Mutating a nanobody against an HPt domain-containing protein

The surface that the nanobody covered on its target, an HPt domain-containing protein from Nitrososphaerota, was made up of helices and adjoining loops. It mixed hydrophobic side chains with charged and polar ones. Every structure and outcome described here was computed, and none was measured.

Target sequence: MGKGILNFMNSLLAGKFAEAERSLERMEKKSKTPEERRVIHALRGLLNAYQLDDRDSLIYRIFMDADPQENAREVLKALELHLKQLDKGSDGYFEAWSFILKNIKSLPIPHRLRAENQEEAS

Starting nanobody sequence: QVQLQESGGGLVQPGGSLRLSCAASGSISSLIAVGWYRQVPGKERELVATIVLQALIVFADSARGRFTISRGNAKNTVYLQMNNLKPEDTAVYYCWSLSLRGGLGETWGQGTQVTVSS

This is the structural model for those sequences.
Amino acid sequence: MGKGILNFMNSLLAGKFAEAERSLERMEKKSKTPEERRVIHALRGLLNAYQLDDRDSLIYRIFMDADPQENAREVLKALELHLKQLDKGSDGYFEAWSFILKNIKSLPIPHRLRAENQEEAS
Amino acid sequence: QVQLQESGGGLVQPGGSLRLSCAASGSISSLIAVGWYRQVPGKERELVATIVLQALIVFADSARGRFTISRGNAKNTVYLQMNNLKPEDTAVYYCWSLSLRGGLGETWGQGTQVTVSS
């Protein structure tokens, strides 16, 4: 599941939406548990928000604003505080987000940010 | 910064129900978390229920099984449905949000009074 999440995110942030959708469909076909379907739910939300250029979305605030690594640390800290109040703390939706944020250094610069930088430089 | 306005508080008998509403000045889709805290006079505010990352629901033990939290269709509203209310649920209920803004992302509503009394 983790390698699949990274493959999906690489395709998504590169703007390869058809490839991201296919990656998500492969993961969904292999999913066997409710928790795995919760992971898929999180990834589909990320796909929808980024593909539609939803500037009000959390994915935009984390990945497209300045300093994505600091943004990821801030979100992870907030999640850890709320986990102390969760009864048993494990949910596939949370696990997918947590995994992505912990691996943010290995993810590419979002393709929309590269396009904006090129537009400003010209 | 999002502005939050609560409504739906009031007086109710033990065992009764209330639905609180929180209207945000903008979309709640950008928030790390949104939900409800409550405060009894002389005590610190305490968590009641929050929605984290738009879908992960966190309850305080006192609310589990009796309260539900949900988002409205308009994506700028959060509801707290409170059932089987008890006198110890009497408090000012605050809508609360956490946004990604460099440590200044916490926002509170003005509060709505809930009183559970026979």

Residues are numbered sequentially along each chain, without an antibody numbering scheme. In the starting model, the binder's CDR1 loop lay against target Asp56, Arg61 and Val75. CDR2 covered target Leu79, His82, Leu86, Asp91, Tyr93, Phe94 and Trp97, among others, while CDR3 reached target Arg61, Ile62, Asn71, Glu74 and His82. All mutations were in the binder. Each mutant was made from, and compared with, the best design so far.

1. Ala33 to Pro, in CDR1, scored far below the starting design. The alanine had made no persistent contact with the target, yet the mutant could not be placed on the target with confidence. Proline restricts the backbone and cannot donate an amide hydrogen bond, so it may have disturbed the structure supporting the binding loops. The mutation was dropped.

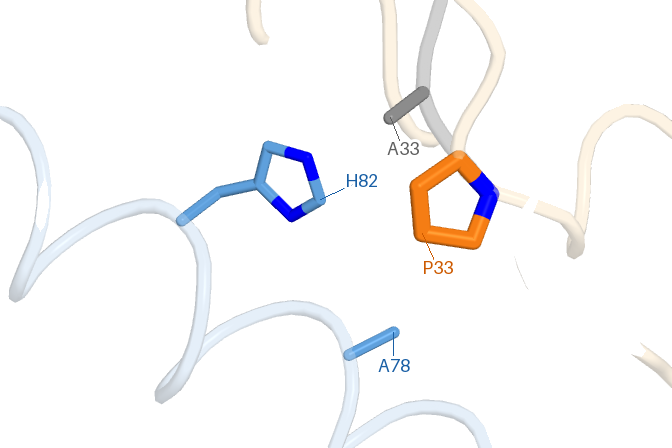
Binder Ala33 to Pro is shown with target Ala78 and His82, with the old side chain in gray, the new one in orange and target residues in blue. Only one of the repeated predictions is pictured each time, with dashes for its possible hydrogen bonds; a bond that most other predictions lack is treated as absent in the text.

2. Ser30 to Asn in CDR1, together with Leu53 to Asn in CDR2, was predicted to diminish binding sharply. Ser30 had formed a backbone hydrogen bond with target Asp56 and rested against Arg61. Leu53 had nestled against target Leu79 and Trp97, with a backbone hydrogen bond to Tyr93. The mutant gave no reliable model of the complex and was discarded. A polar amide among hydrophobic side chains is a plausible cause, although the two mutations were not separated.

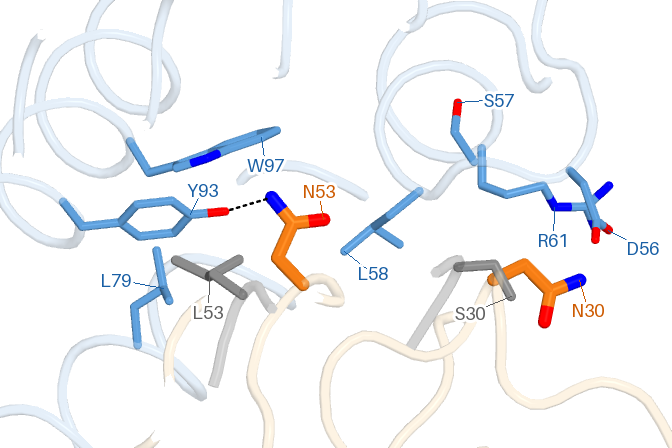
Binder Leu53 to Asn and Ser30 to Asn are shown with target Asp56, Arg61, Leu79, Tyr93 and Trp97.

3. Ile32 to Val in CDR1 and Ser99 to Thr in CDR3 left the modelled interface about as good as before. Valine, one carbon smaller, lay against target Val75 just as isoleucine had. Ser99 had only grazed target Glu74, and threonine made no lasting contact. These conservative mutations appeared to be tolerated, but they were not kept.

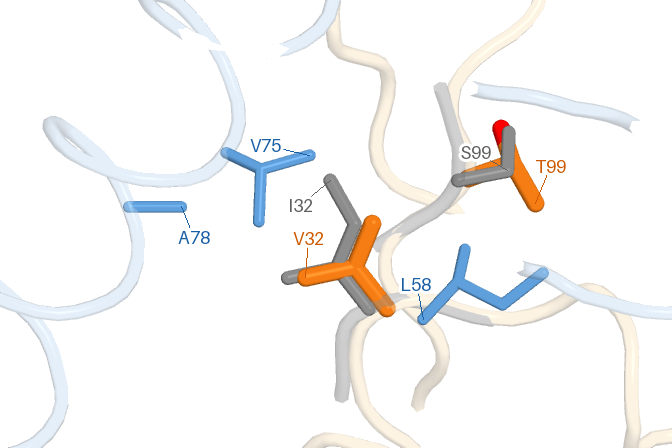
Binder Ile32 to Val and Ser99 to Thr are shown with target Leu58, Val75 and Ala78.

4. Val52 to Gln in CDR2, with Leu100 to Tyr in CDR3, underperformed in silico. Valine had packed against target His82, whereas glutamine merely brushed that area. Leu100 had touched target Arg61, Ile62, Asn71 and Glu74. Tyrosine gave up Arg61 and Ile62, but reached Val75 and hydrogen-bonded to Asn71. Binder Arg101 gained a salt bridge to target Asp56 while coming close to the like charge of Arg61. The lost packing may have outweighed the new polar contacts, and the starting design stayed in place.

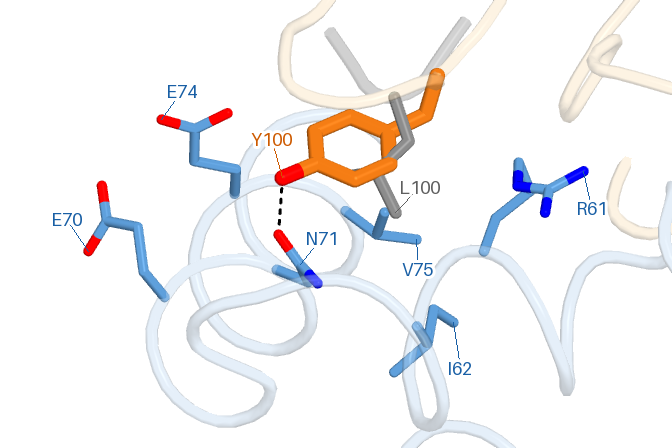
Binder Leu100 to Tyr is shown with target Arg61, Ile62, Asn71, Glu74 and Val75.

5. Ser29 to Arg, in CDR1, was expected to enhance affinity. Serine had hardly reached the target around Asp56, Ser57 and Leu58. Arginine formed salt bridges with target Asp54 and Asp56, packed against Asp56, and made a backbone hydrogen bond with Leu58. Its long, positively charged side chain seemed well matched to this acidic loop. With only one mutation present, the gain could be assigned to Arg29, and this mutant became the best design so far.

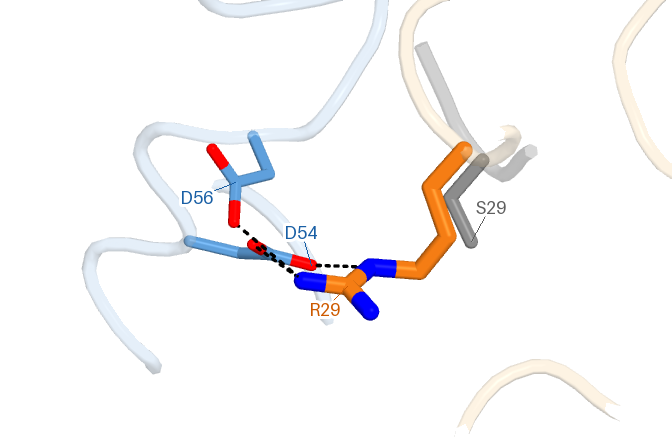
Binder Ser29 to Arg is shown with target Asp54 and Asp56.

6. With Ala55 to Ile, in CDR2, the modelled interface deteriorated. Alanine had rested on target Tyr93, and isoleucine touched both Tyr93 and His41, so the added contact did not explain the result. A branched hydrophobic side chain may have fitted poorly beside the polar histidine, or strained the loop. Alanine was retained.

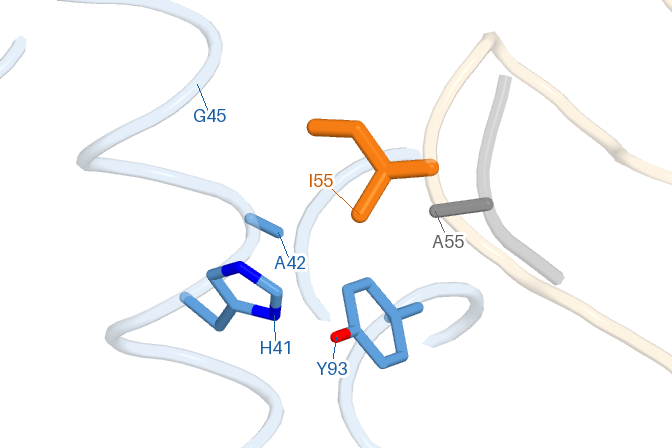
Binder Ala55 to Ile is shown with target His41, Ala42, Gly45 and Tyr93.

7. Ala55 to Pro and Phe59 to Leu in CDR2, plus Arg101 to His in CDR3, scored below the best design so far. Proline only skimmed target His41 and Tyr93, where alanine had packed on the tyrosine. Position 59 stayed clear of the target, and position 101 lost a faint contact with target Glu74. Binder Val52 and Leu53 gained target Phe94, but binder Leu56 lost Asp91 and binder Arg29 lost its backbone bond to Leu58. The loop may have settled differently around the proline, though no single mutation could be blamed. None was carried forward.

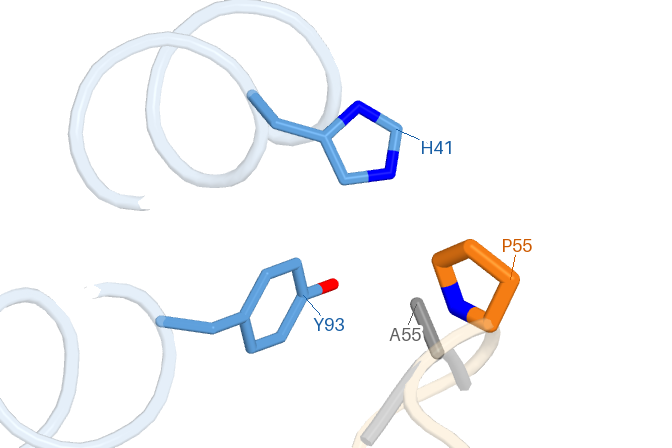
Binder Ala55 to Pro is shown with target His41 and Tyr93.

8. Leu53 to Trp, in CDR2, was expected to reduce affinity greatly. Tryptophan kept leucine's contacts with target Leu79 and Trp97 and added Leu58, Ile62, Val75 and Phe94. However, the backbone hydrogen bond to target Tyr93 vanished, binder Leu56 lost target Asp91, and binder Val58 lost target Leu86. The ring was probably too large to enter this hydrophobic pocket without displacing the loop, so leucine stayed.

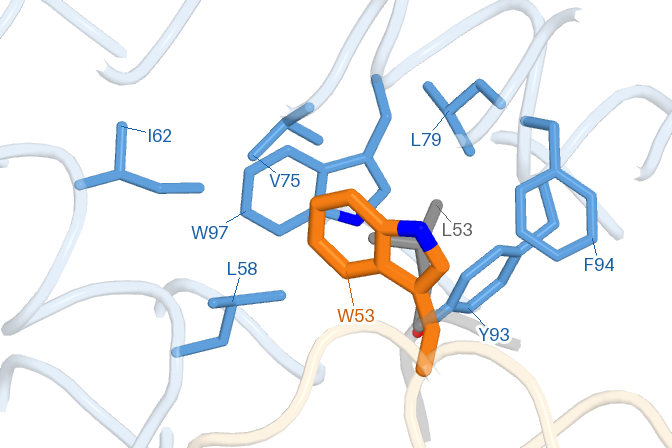
Binder Leu53 to Trp is shown with target Leu58, Ile62, Val75, Leu79, Tyr93, Phe94 and Trp97.

9. Arg29 to Ser in CDR1, with Leu56 to Tyr and Ile57 to Ala in CDR2, underperformed badly in silico. Serine kept the packing on target Asp56 and the backbone bond to Leu58, but the salt bridges were gone. Tyr56 touched target Leu86 and Asp91, losing leucine's contact with Phe94. Position 57 made no steady contact in either form. Undoing the gain of mutant 5 probably contributed, but the share of each mutation was unknown. All three were dropped.

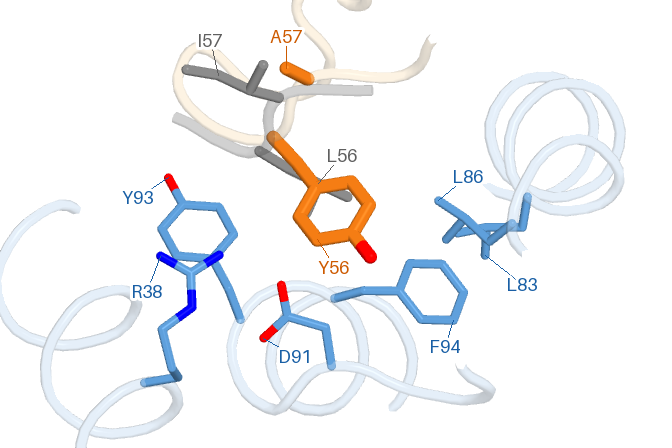
Binder Leu56 to Tyr and Ile57 to Ala are shown with target Leu86, Asp91, Tyr93 and Phe94.

10. Leu53 to Gly and Ile57 to Leu, both in CDR2, were together predicted to diminish binding. Glycine lost the packing on target Leu79 and Trp97 and the backbone bond to Tyr93, leaving just a glancing contact with Leu58. Leu57 came only lightly into contact with target Leu86. An emptied pocket was the likeliest explanation, and the best design so far was unchanged.

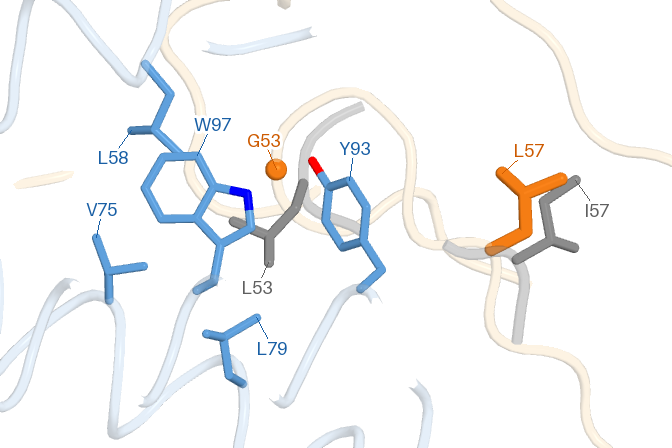
Binder Leu53 to Gly and Ile57 to Leu are shown with target Leu58, Leu79, Tyr93 and Trp97.

11. Leu53 to Ile in CDR2, with Arg101 to Gln in CDR3, scored about level with the best design so far. Isoleucine preserved the contacts with target Leu79 and Trp97 and the backbone bond to Tyr93, and also packed on Leu58 and Tyr93. Position 101 gave up its marginal contact with target Glu74, which binder Leu104 now touched. The pocket seemed to accept another aliphatic side chain of the same size. Neither mutation was adopted.

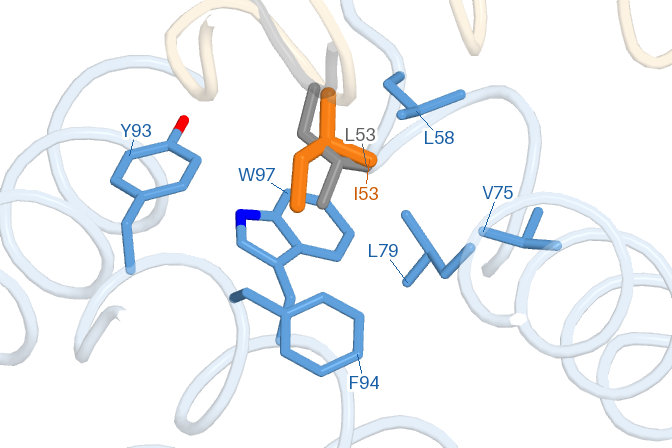
Binder Leu53 to Ile is shown with target Leu58, Leu79, Tyr93 and Trp97.

12. With Val52 to Tyr and Ala55 to Asn in CDR2, and Gly105 to Arg in CDR3, the modelled interface improved. Val52 had only weak contacts in the best design so far, whereas tyrosine packed against target His82 and Leu83. Asn55 kept alanine's contact with target Tyr93, packed on and hydrogen-bonded to His41, and made a hydrogen bond involving the backbone with Arg38. An amide could thus pair with polar neighbours in a way that isoleucine could not. Position 105 had no steady target contact before or after, and binder Ser30 gained a hydrogen bond to target Arg61. Credit could not be divided among the mutations, and all three were carried forward.

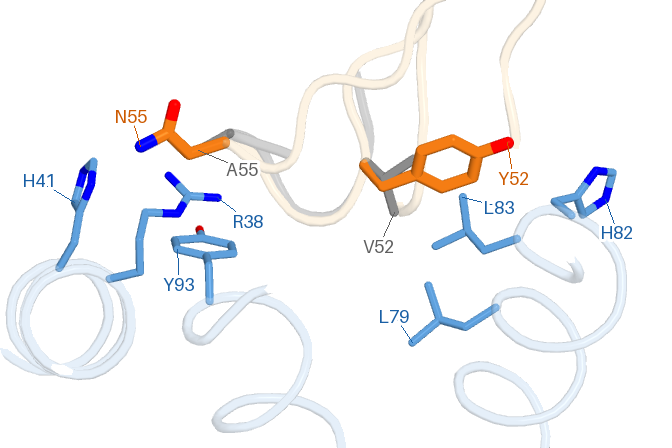
Binder Ala55 to Asn and Val52 to Tyr are shown with target Arg38, His41, His82, Leu83 and Tyr93.

13. Leu31 to Tyr in CDR1, with Leu53 to Ile and Leu56 to Arg in CDR2, scored far below mutant 12. Tyr31 lost a slight contact with target Leu58, while Ile53 kept leucine's interactions. Arg56 still packed on target Tyr93 and Phe94 and gained a salt bridge to Asp91, but it lay near the positive charge of target Arg38. Binder Asn55 also lost its hydrogen bonds to target Arg38 and His41. Since Ile53 had been tolerated earlier, charge repulsion at position 56 was a reasonable suspect, though Tyr31 could not be excluded. The mutant was set aside.

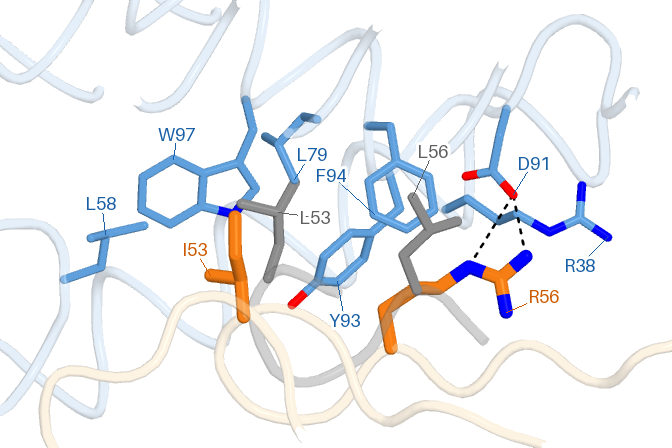
Binder Leu56 to Arg and Leu53 to Ile are shown with target Arg38, Leu79, Asp91, Tyr93, Phe94 and Trp97.

14. Arg29 to His in CDR1 and Asn55 to Ile in CDR2 were expected to reduce affinity steeply. Histidine, shorter and mostly uncharged, lost the salt bridges to target Asp54 and Asp56 and made no steady contact. Isoleucine still touched target His41 and Tyr93, but lacked the hydrogen bonds to Arg38 and His41. Mutants 5 and 6 suggested that both mutations contributed, and neither was kept.

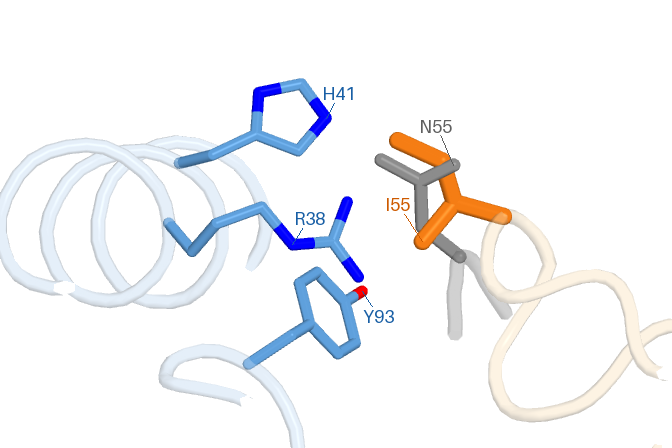
Binder Asn55 to Ile is shown with target Arg38, His41 and Tyr93.

15. Tyr52 to Trp and Leu56 to Phe, both in CDR2, were predicted to boost binding. Trp52 traded tyrosine's contact with target Leu83 for Ala78 and Leu79, and it both packed on and hydrogen-bonded to His82. Phe56 kept leucine's contacts with target Asp91, Tyr93 and Phe94 and added Leu79 and Leu83. Binder Leu53 shifted from target Leu79 to Leu58, and binder Trp96 lost target His82. The larger rings probably covered this mostly hydrophobic surface more fully, although neither was tested alone. The pair entered the best design so far.

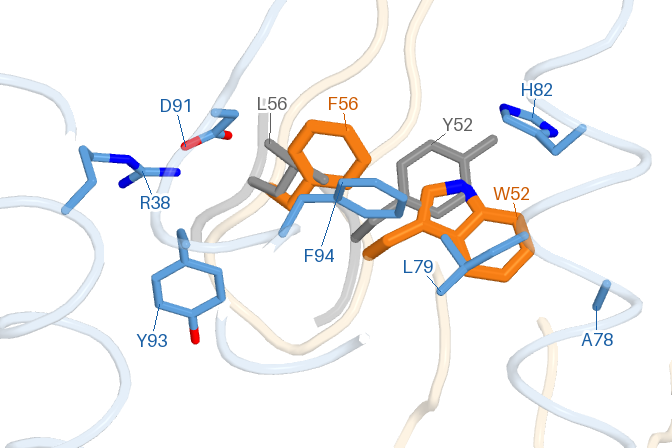
Binder Leu56 to Phe and Tyr52 to Trp are shown with target Ala78, Leu79, His82, Asp91, Tyr93 and Phe94.

16. After Arg29 to Glu in CDR1 and Leu53 to Tyr in CDR2, the modelled interface deteriorated severely. Glutamate lost the salt bridges and scarcely touched target Asp56, as might be expected for a negative charge facing an acidic loop. Tyr53 kept the backbone bond to target Tyr93 and the contact with Leu58, but left Trp97 for Ser57, suggesting another poor fit for a large ring. Either mutation could have been responsible, and both were dropped.

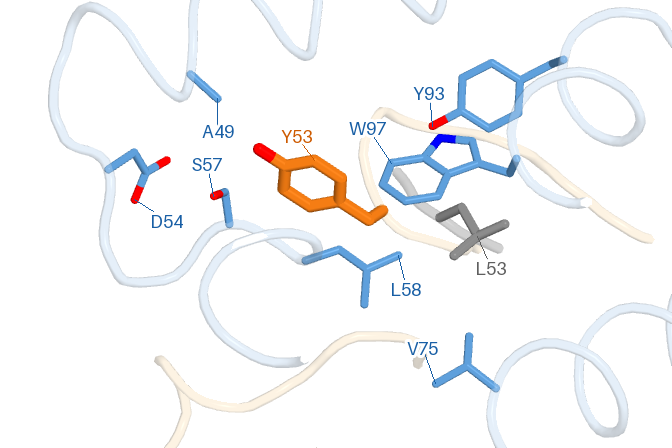
Binder Leu53 to Tyr is shown with target Ser57, Leu58, Tyr93 and Trp97.

The best design overall was mutant 15, which scored far above the start and had a confidently predicted interface. It carried Ser29 to Arg, Val52 to Trp, Ala55 to Asn, Leu56 to Phe and Gly105 to Arg.

Final nanobody sequence: QVQLQESGGGLVQPGGSLRLSCAASGSIRSLIAVGWYRQVPGKERELVATIWLQNFIVFADSARGRFTISRGNAKNTVYLQMNNLKPEDTAVYYCWSLSLRGGLRETWGQGTQVTVSS

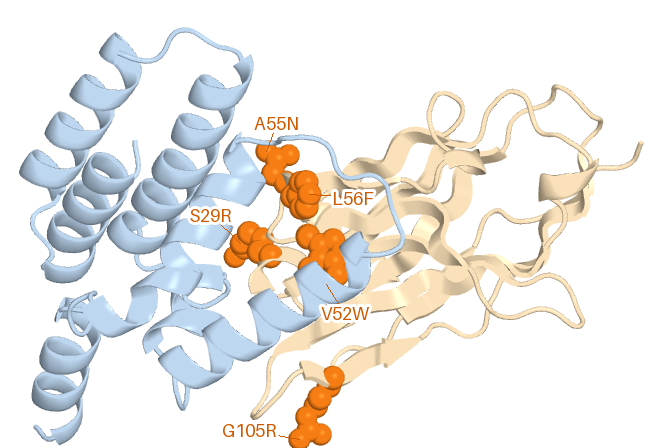
The whole final complex is shown with the target in pale blue, the binder in pale orange, and the side chains that differ from the start as orange spheres.

For this target, the predictions favored a long, positively charged side chain at binder position 29, facing target Asp54 and Asp56. In CDR2 they favored a medium-sized aliphatic residue at 53, leucine or isoleucine, against target Leu58 and Trp97, with its backbone bonded to Tyr93. They also favored aromatic rings at 52 and 56, over target Leu79, His82 and Phe94, and a small hydrogen-bonding side chain at 55, beside target Arg38 and His41, though these gains came only in combinations. Binder Ser30, Ile32 and Leu100 supported the interface at target Asp56, Arg61, Ile62 and Val75, while Arg105 had no demonstrated role.

The clearest things to avoid, according to the predictions, were proline at binder position 33, tryptophan at 53 and isoleucine at 55. Combined mutants also argued against losing the positive charge at 29, placing glycine, asparagine or tyrosine at 53, and putting arginine at 56, near target Arg38. Added contacts tended to help in the models only when the existing packing and hydrogen bonds largely survived.